User: I'm looking at a nanobody, 120 residues long, set against a sel1 repeat family protein from Pseudomonas.
The target's sequence, possibly one domain of the protein: MNSEWIWRLRARLGYGVARQLLGWPWLVKQPRAWQWMQGQFSRMANLGHRDAQAFYGHLLLFRGQGFGAREEGLRLLRLAASAGDGKAAYQLGVQALKGDSRQAPDALEASCHWAQAAE
The starting nanobody: QVQLQESGGGLVQAGGSLRLSCAASGSIDSDDIMGWYRQAPGKQRELVAAIISNGRAVYANSVKGRFTISRDNAANTVYLQMNSLKPEDTAVYYCNVFAFITPFESADYWGQGTQVTVSS

Modelled complex:
Amino acid sequence: MNSEWIWRLRARLGYGVARQLLGWPWLVKQPRAWQWMQGQFSRMANLGHRDAQAFYGHLLLFRGQGFGAREEGLRLLRLAASAGDGKAAYQLGVQALKGDSRQAPDALEASCHWAQAAE
Amino acid sequence: QVQLQESGGGLVQAGGSLRLSCAASGSIDSDDIMGWYRQAPGKQRELVAAIISNGRAVYANSVKGRFTISRDNAANTVYLQMNSLKPEDTAVYYCNVFAFITPFESADYWGQGTQVTVSS
Repeated sequence: MNSEWIWRLRARLGYGVARQLLGWPWLVKQPRAWQWMQGQFSRMANLGHRDAQAFYGHLLLFRGQGFGAREEGLRLLRLAASAGDGKAAYQLGVQALKGDSRQAPDALEASCHWAQAAE
Repeated sequence: QVQLQESGGGLVQAGGSLRLSCAASGSIDSDDIMGWYRQAPGKQRELVAAIISNGRAVYANSVKGRFTISRDNAANTVYLQMNSLKPEDTAVYYCNVFAFITPFESADYWGQGTQVTVSS
């Protein structure tokens, strides 16, 4: 039996469990539980799963702490958008148009993301 | 739920102007995108203009300098002022709201479309 197939199955199962645990707010507040959940999301996103990239990218953007989480979130959203995820492309356009502490607002970048999302 | 009501389309001569309006009923927040797309016969739907709540906007290159998008946050209404219209602007224009409900949910709302016809 192909061992890579088994590891991908285990990653999918861990991802599914972590997604369900997000529905329990008190658990998300626990640092070790949160760290474990992020590990599951990160593993699935790193396997190239578009939906996991979009999901974890948004999660980092809205619930992550520090600029490192924001940068990783945007990176994952760019990967998902490149693979055709419309929600990721819309979010990238919003973030480009708002700017942040390290980047000025960029209407051209936003226009490119939103034009791609409409396709 | 968001419901969109479009108005302002019609027939106009080249060089003329039209103002499209789209009122959104329901909750709109600062991260939601309001905008206009258009689809000419035999072509793909394309972005015309979009705006976020802080007033920052984007435009397709083909309409820059001629079209102006604006937003009334209190009325949840987006406007598209179309000046110097050309026959190639003829299309069905769609109001669009893309709402980020949660980090895990989003919704993409579309109007029914309004025909804009520019005669030469």
How does the starting design sit, and what kind of evidence is this?

Expert: Each verdict here condenses how a structure prediction model sees the interface; none of it, structures included, was measured in a lab. Residues are numbered straight along each chain, not by an antibody scheme.

In the model, all three binding loops meet a mostly helical face of the target. In the first loop, the binder's D31 forms a salt bridge with the target's K98, and I33 packs against Y90, V94 and W114. In the second, I52, R56 and V58 crowd around L97, with I52 and V58 also on W114. The third loop brings F98 to K87 and Y90, F100 to Y90, Q91 and V94, and F104 to L22, F55 and L59. So the patch is largely greasy, with positive charges around it.

User: Start with S106P, in the third loop. Is that candidate a predicted improvement over the parent?

Expert: S106 packs against the target's K87. As for the replacement: no, it's predicted to be on par, so the starting design remains the parent. P106 touches H58 as well as K87, and its backbone hydrogen-bonds to K87. F100 also reaches H58, but P103 lets go of F62. These gains and losses may roughly cancel.

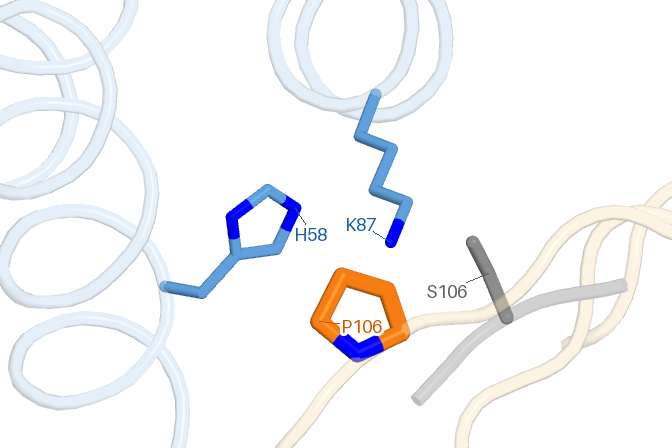
S106P in close-up, with the old side chain gray, the new one orange, and the target's H58 and K87 blue. Only one of the repeated predictions is pictured each time, with dashes for its possible hydrogen bonds; some don't hold up in repeat predictions, and the text doesn't count them.

User: Next, A57F in the second loop. Would it be expected to hurt how the binder holds the target?

Expert: A57 only grazes the target's L97 and A107. Yes, the replacement is predicted to hurt, and the parent stays. The model finds no placement it trusts, so there are no new contacts to read. Phenylalanine is far bulkier than alanine, and a likely reason is that this spot lacks room for it.

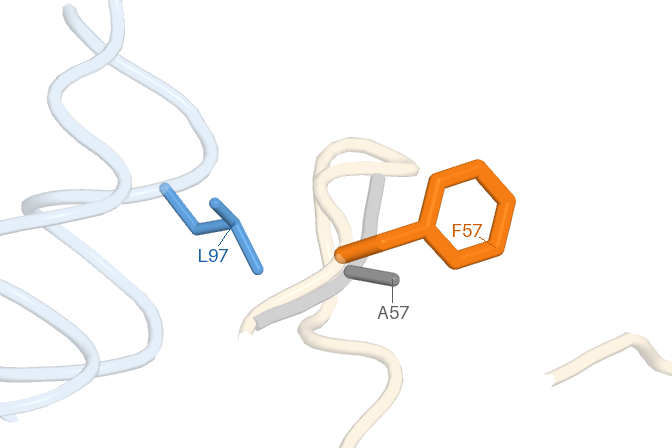
A57F laid onto the earlier design's pose, near the target's L97.

User: Now three replacements together: I33V in the first loop, with S106P and D108H in the third. True or false: this candidate is predicted to bind less well than the parent?

Expert: In the parent, I33 packs on the target's Y90, V94 and W114, S106 on K87, and D108 merely brushes Y90. False; it's predicted to bind better, and it becomes the new parent. V33 keeps V94 and W114 but drops Y90. P106 rests on H58, with a backbone hydrogen bond to K87. H108 now packs on Y90, where an aromatic ring plausibly suits the tyrosine better than aspartate does. The three arrived together, so none can claim the gain, though S106P alone was level.

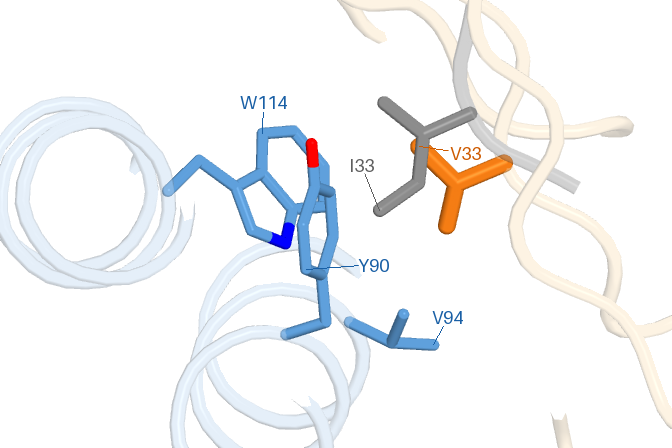
The I33V site, with the target's Y90, V94 and W114.

User: From that parent, take I52T and V58A in the second loop, plus P106S in the third. How is this candidate predicted to bind by comparison?

Expert: I52 packs on the target's L97, K98 and W114; V58 covers L97, A107, S111 and W114; P106 sits on H58 and hydrogen-bonds to K87 through its backbone. The candidate is predicted to bind much more weakly, so the parent is kept. No reliable pose emerges. Threonine is more polar than isoleucine and alanine is smaller than valine, so lost greasy contact is a fair guess, but the three effects can't be separated.

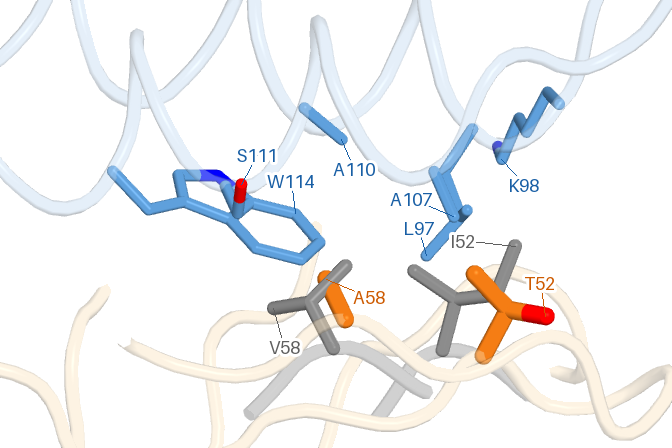
V58A and I52T beside the target's L97, K98, A107, A110, S111 and W114.

User: Then I52V in the second loop, with P103E and P106L in the third. A stronger or a weaker candidate, by prediction?

Expert: I52 and P106 hold the contacts just described, while P103 makes a backbone hydrogen bond to the target's R63. Weaker, it seems, by a plain margin in the predictions; the parent doesn't change. The model can't place this version with confidence either. Glutamate might have been expected to suit the positive R63, yet the trio loses, and nothing shows which replacement is responsible.

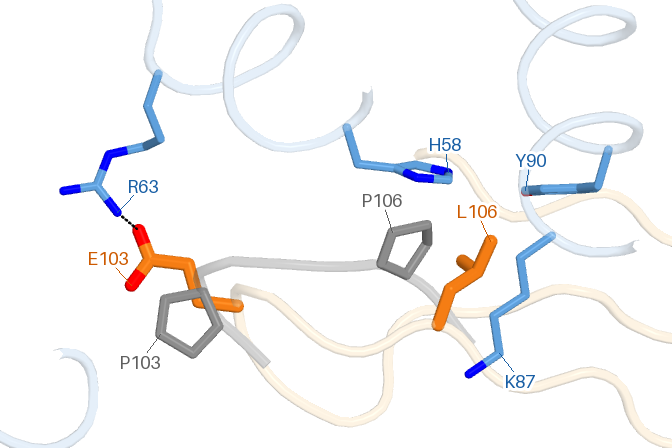
P106L and P103E near the target's H58, R63, K87 and Y90.

User: What about T102P, by itself in the third loop? Is it a predicted improvement over the parent?

Expert: T102 has no lasting contact with the target. Yes, an improvement, and a large one in the predictions; T102P joins the parent. P102 packs on R63, and neighboring F100 now reaches F55, H58 and L59. Some contacts disappear: Y37 with A118, N96 with Y90, and F98 with Q91. Proline is stiffer than threonine, so it may hold the loop in a shape that lets F100 settle among those residues.

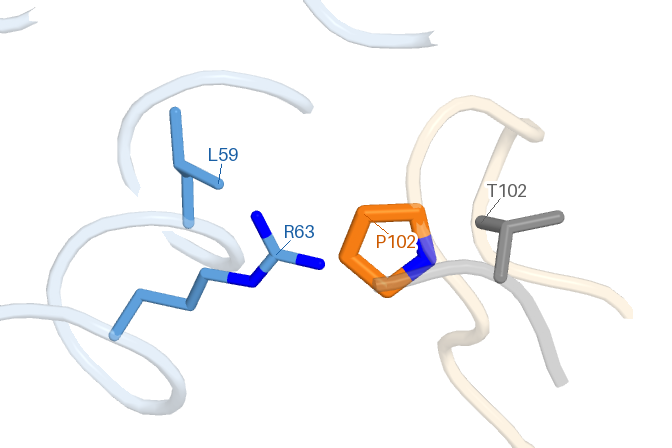
T102P with the old binder laid onto the new pose, near the target's L59 and R63.

User: With that as the parent, F98I in the third loop. Would it be expected to hurt binding?

Expert: F98 packs on the target's K87 and Y90. Yes, it's predicted to hurt badly, and the parent stands. The model no longer commits to a pose. Isoleucine is greasy too, so the likely loss is the aromatic ring, whose flat face suits both the tyrosine ring and the lysine's long chain.

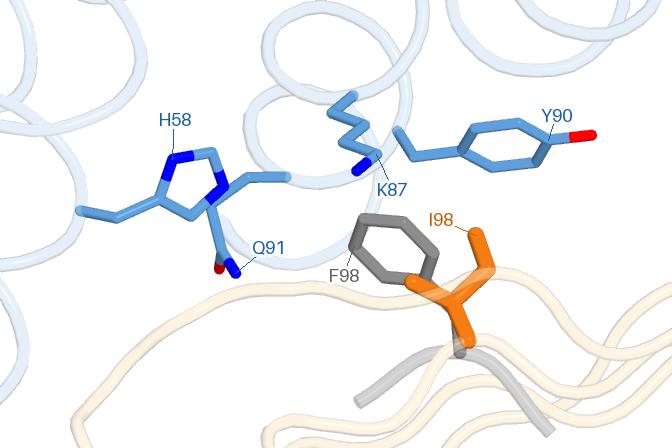
F98I beside the target's H58, K87, Y90 and Q91.

User: D29S, in the first loop. True or false: this candidate is predicted to bind less well than the parent?

Expert: D29 makes no steady contact with the target. False; it's predicted to bind about equally well, and the parent is unchanged. S29 doesn't touch the target either, although D31 nearby now packs on F62. With nothing at stake at position 29 itself, a level result makes sense.

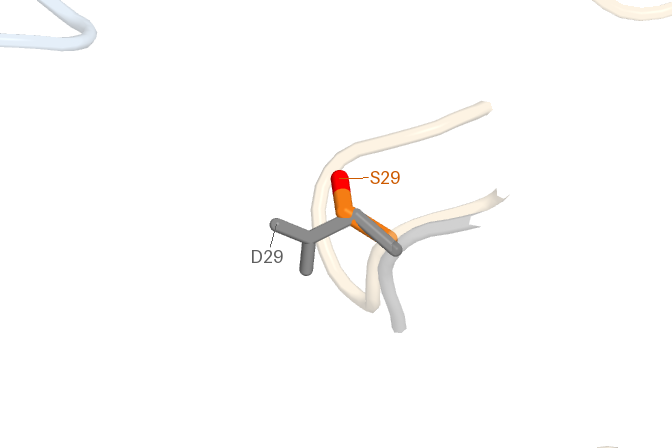
D29S, where no target residue is close enough to be drawn.

User: Another set of three: A50V and I52E in the second loop, E105W in the third. How is it predicted to bind compared with the parent?

Expert: A50 packs on the target's W114, I52 on L97 and K98, and E105 forms a salt bridge with R19. This candidate is predicted to bind far more weakly, and the parent carries on. There is no dependable pose to inspect. A charged glutamate at 52, next to greasy L97, is a plausible cost, but the blame can't be divided among the three.

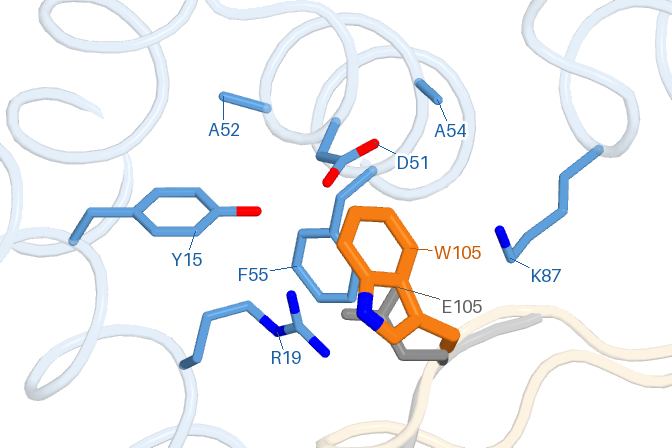
E105W near the target's Y15, R19, D51, A52, A54, F55 and K87.

User: P103I, alone in the third loop. Stronger or weaker, by prediction?

Expert: P103 packs on the target's L22 and G23. Weaker, it seems, and by a lot in the predictions, so P103 stays in the parent. I103 keeps G23 but loses L22, while D31 picks up F62. That is a small change in contacts for so large a drop. Losing proline's stiffness may matter, but the contacts alone don't explain it.

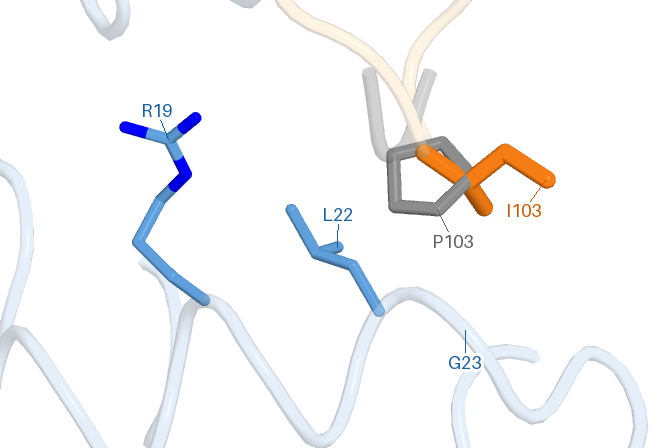
P103I with the target's R19, L22 and G23.

User: P102G, one position earlier. Is it a predicted improvement over the parent?

Expert: P102 packs on the target's R63. No, it's a large step backward in the predictions, and the parent keeps its proline. G102 touches nothing steadily, F100 loses F55 and L59, and L47 loses W114. Y37 gains hydrogen bonds to Y90 and to the backbone of W114, plus packing on A118, without rescuing the prediction. Glycine has no side chain and is very flexible, so the loop is probably held less firmly.

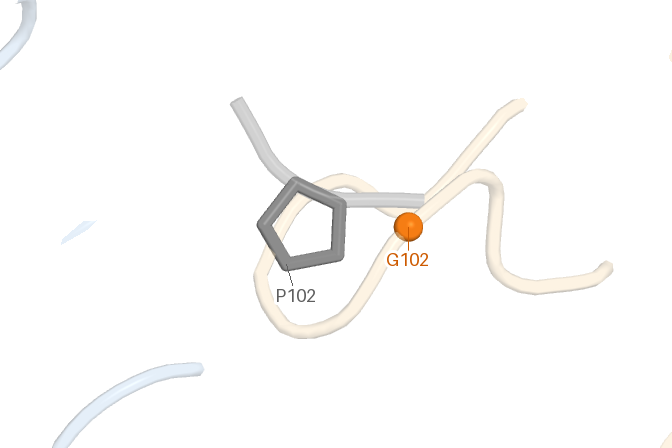
P102G with the old binder laid onto the new pose; no target residue is close enough to be drawn.

User: F100Q, also in the third loop. Would it be expected to hurt binding?

Expert: F100 nestles among the target's F55, H58, L59 and F62. Yes, it's predicted to hurt severely; the parent holds. Q100 keeps only F62. Around it, P102 loses R63 and P103 loses L22, while F98 gains H58 and Q91 and N96 hydrogen-bonds to Y90. The likely reason is polarity: glutamine is a poor match for a mostly greasy, aromatic pocket.

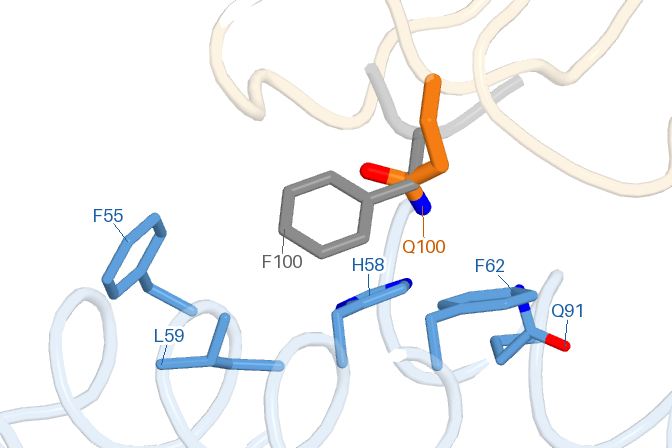
F100Q among the target's F55, H58, L59, F62 and Q91.

User: N96P, near the start of the third loop. True or false: it's predicted to bind less well than the parent?

Expert: N96 has only a marginal contact with the target's Y90. True, it's predicted to bind less well, and the parent remains. P96 has no steady contact, and the effects spread: F100 loses F55 and L59, and P102 loses R63. V33, Y37 and F98 each gain a contact in return. A stiff proline here may disturb the loop that positions F100.

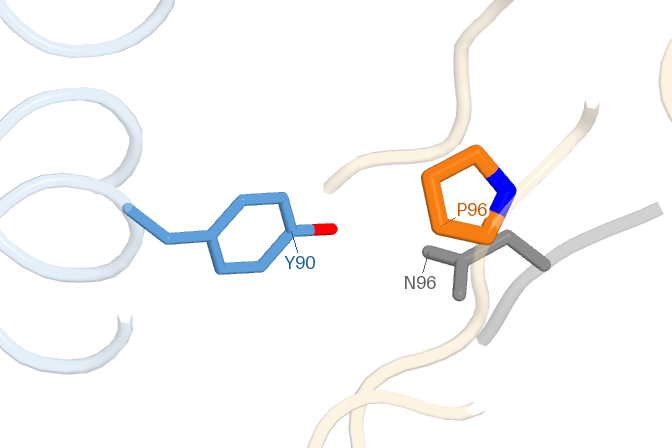
N96P close to the target's Y90.

User: E105Y, toward the end of the third loop. How is it predicted to bind compared with the parent?

Expert: E105 forms a salt bridge with the target's R19. The candidate is predicted to bind just about as the parent does, so E105 stays. Y105 gives up the salt bridge but packs on R19, D51 and F55 of the target, while P106 loses its backbone hydrogen bond to K87. Broader packing by the tyrosine ring may make up for the lost charge pairing.

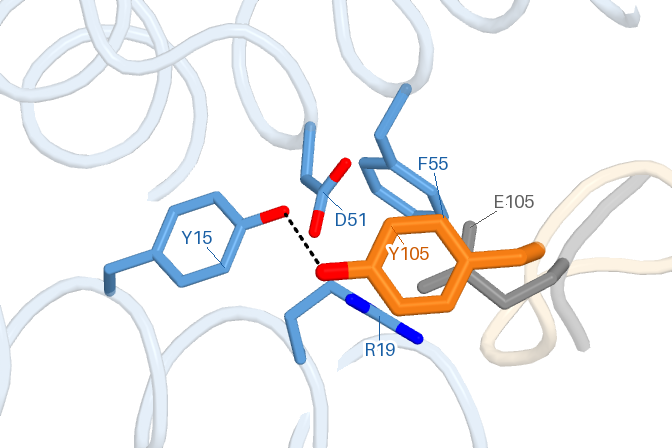
E105Y with the target's Y15, R19, D51 and F55.

User: N54E, in the second loop. A stronger or a weaker candidate, by prediction?

Expert: N54 has no steady contact with the target. Stronger, it seems, by a plain margin in the predictions, and N54E is added to the parent. E54 forms a salt bridge with K98, and D31 also packs on F62. The simplest reading is charge: a negative side chain now faces a positive one that the neutral asparagine left unused.

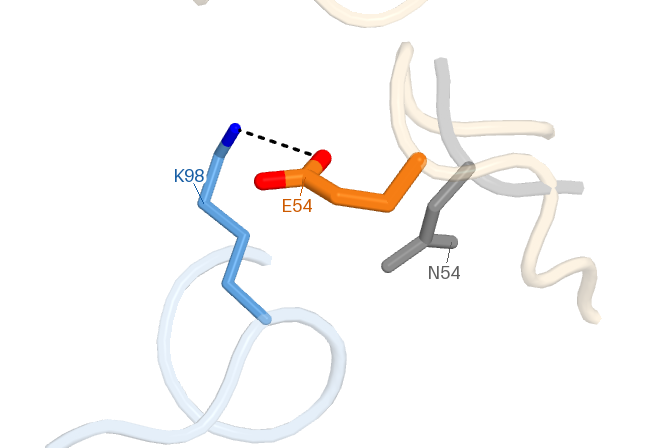
N54E facing the target's K98.

User: From there, F98Y in the third loop. Is it a predicted improvement over the parent?

Expert: F98 packs on the target's K87, Y90 and Q91. No, it's predicted to be on par, so F98 is retained. Y98 still packs on Y90, and its side chain hydrogen-bonds to H58 and to the backbone of K87, though it no longer packs on K87 or Q91. Tyrosine keeps the aromatic ring that isoleucine lacked, which may be why this swap is tolerated.

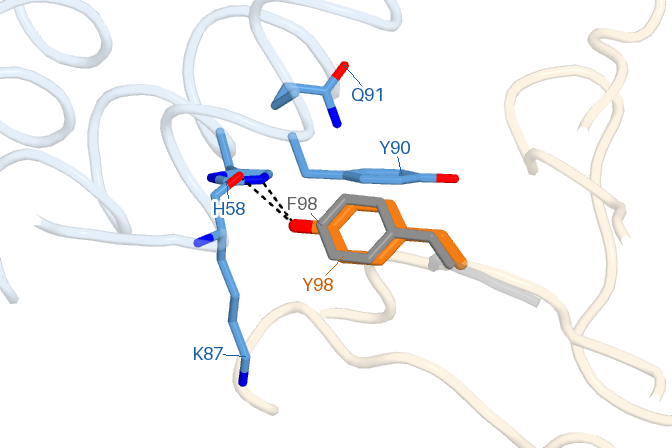
F98Y near the target's H58, K87, Y90 and Q91.

User: Three more together: I52V and R56G in the second loop, H108F in the third. Would this set be expected to hurt binding?

Expert: I52 packs on the target's L97 and K98. R56 packs on L97 and P105, and its side chain hydrogen-bonds to the backbone of L97 and K98. H108 packs on Y90. Yes, it's predicted to hurt a great deal, and the parent is untouched. The model offers no pose worth reading. Glycine removes everything R56's side chain was doing, a plausible major cost, though the other two replacements may contribute.

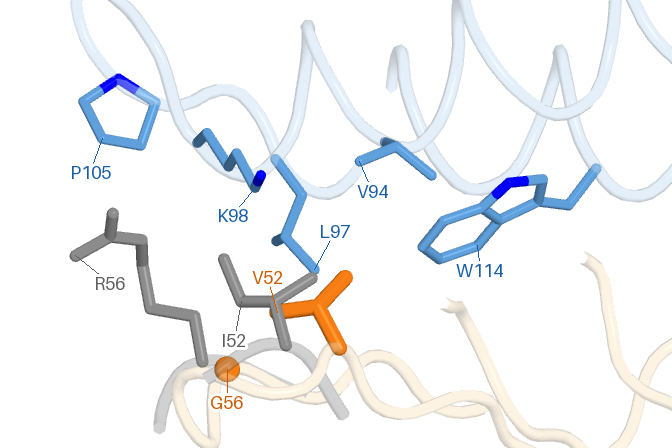
I52V and R56G beside the target's V94, L97, K98, P105 and W114.

User: And I52T in the second loop with P106S and H108D in the third. True or false: this candidate is predicted to bind less well than the parent?

Expert: I52 packs on the target's L97 and K98, P106 on H58 with its backbone hydrogen bond to K87, and H108 on Y90. True, it's predicted to bind far less well, and the parent is not replaced. The whole pose shifts. T52 and S106 make only glancing contacts, D108 still packs on Y90, D31 loses F62, and L47 loses W114. Y37's new hydrogen bonds to Y90 and the W114 backbone don't compensate. Polar threonine beside L97 is one likely weakness, but the shares can't be separated.

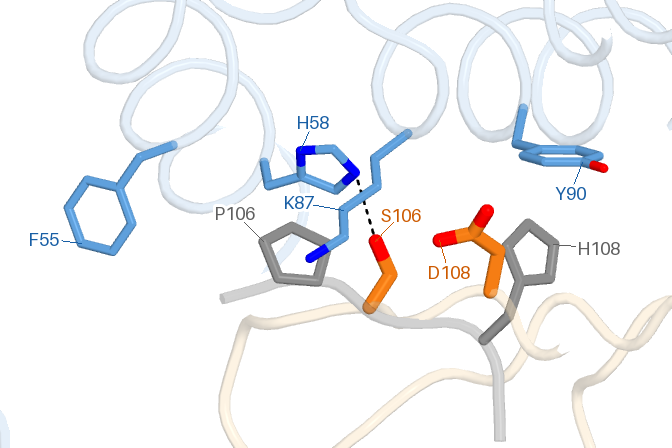
P106S and H108D near the target's F55, H58, K87 and Y90.

User: Which design is best overall, and what does it carry?

Expert: The parent that gained N54E. It differs from the starting design by I33V, N54E, T102P, S106P and D108H, and is predicted to bind far better.
The best design: QVQLQESGGGLVQAGGSLRLSCAASGSIDSDDVMGWYRQAPGKQRELVAAIISEGRAVYANSVKGRFTISRDNAANTVYLQMNSLKPEDTAVYYCNVFAFIPPFEPAHYWGQGTQVTVSS

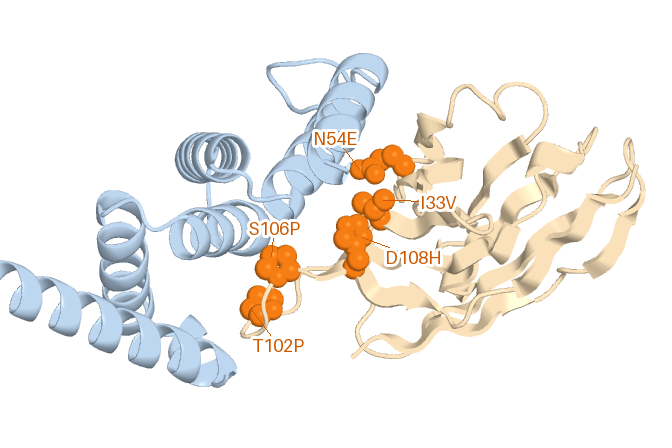
The whole complex, target pale blue and binder pale orange, with the side chains that differ from the start as orange spheres.

User: So what does this target want from a binder?

Expert: The predictions favor a third loop that presents two aromatic or greasy anchors and is stiffened by proline. Position 98 wants an aromatic ring over K87 and Y90: phenylalanine and tyrosine come out level, isoleucine far behind. Position 100 wants phenylalanine among F55, H58, L59 and F62, not polar glutamine. Proline is favored at 102 over threonine and glycine, and at 103 over isoleucine. It isn't welcome everywhere, though: at 96 it is predicted to cost binding.

The second loop calls for negative charge at 54 to meet K98, alongside D31. The predictions also support keeping I52 and V58 against the greasy L97 and W114 area, and R56 for its hold on the L97 and K98 backbone. That advice is softer, because those three were only ever changed in groups. Avoid a bulky phenylalanine at 57.

Some positions give more freedom. Serine replaces D29 without predicted loss, and 105 accepts glutamate or tyrosine near R19. At 106, proline and serine were level in the starting design; later losses with serine came in groups. V33 and H108 arrived in a winning trio, so their separate worth remains open.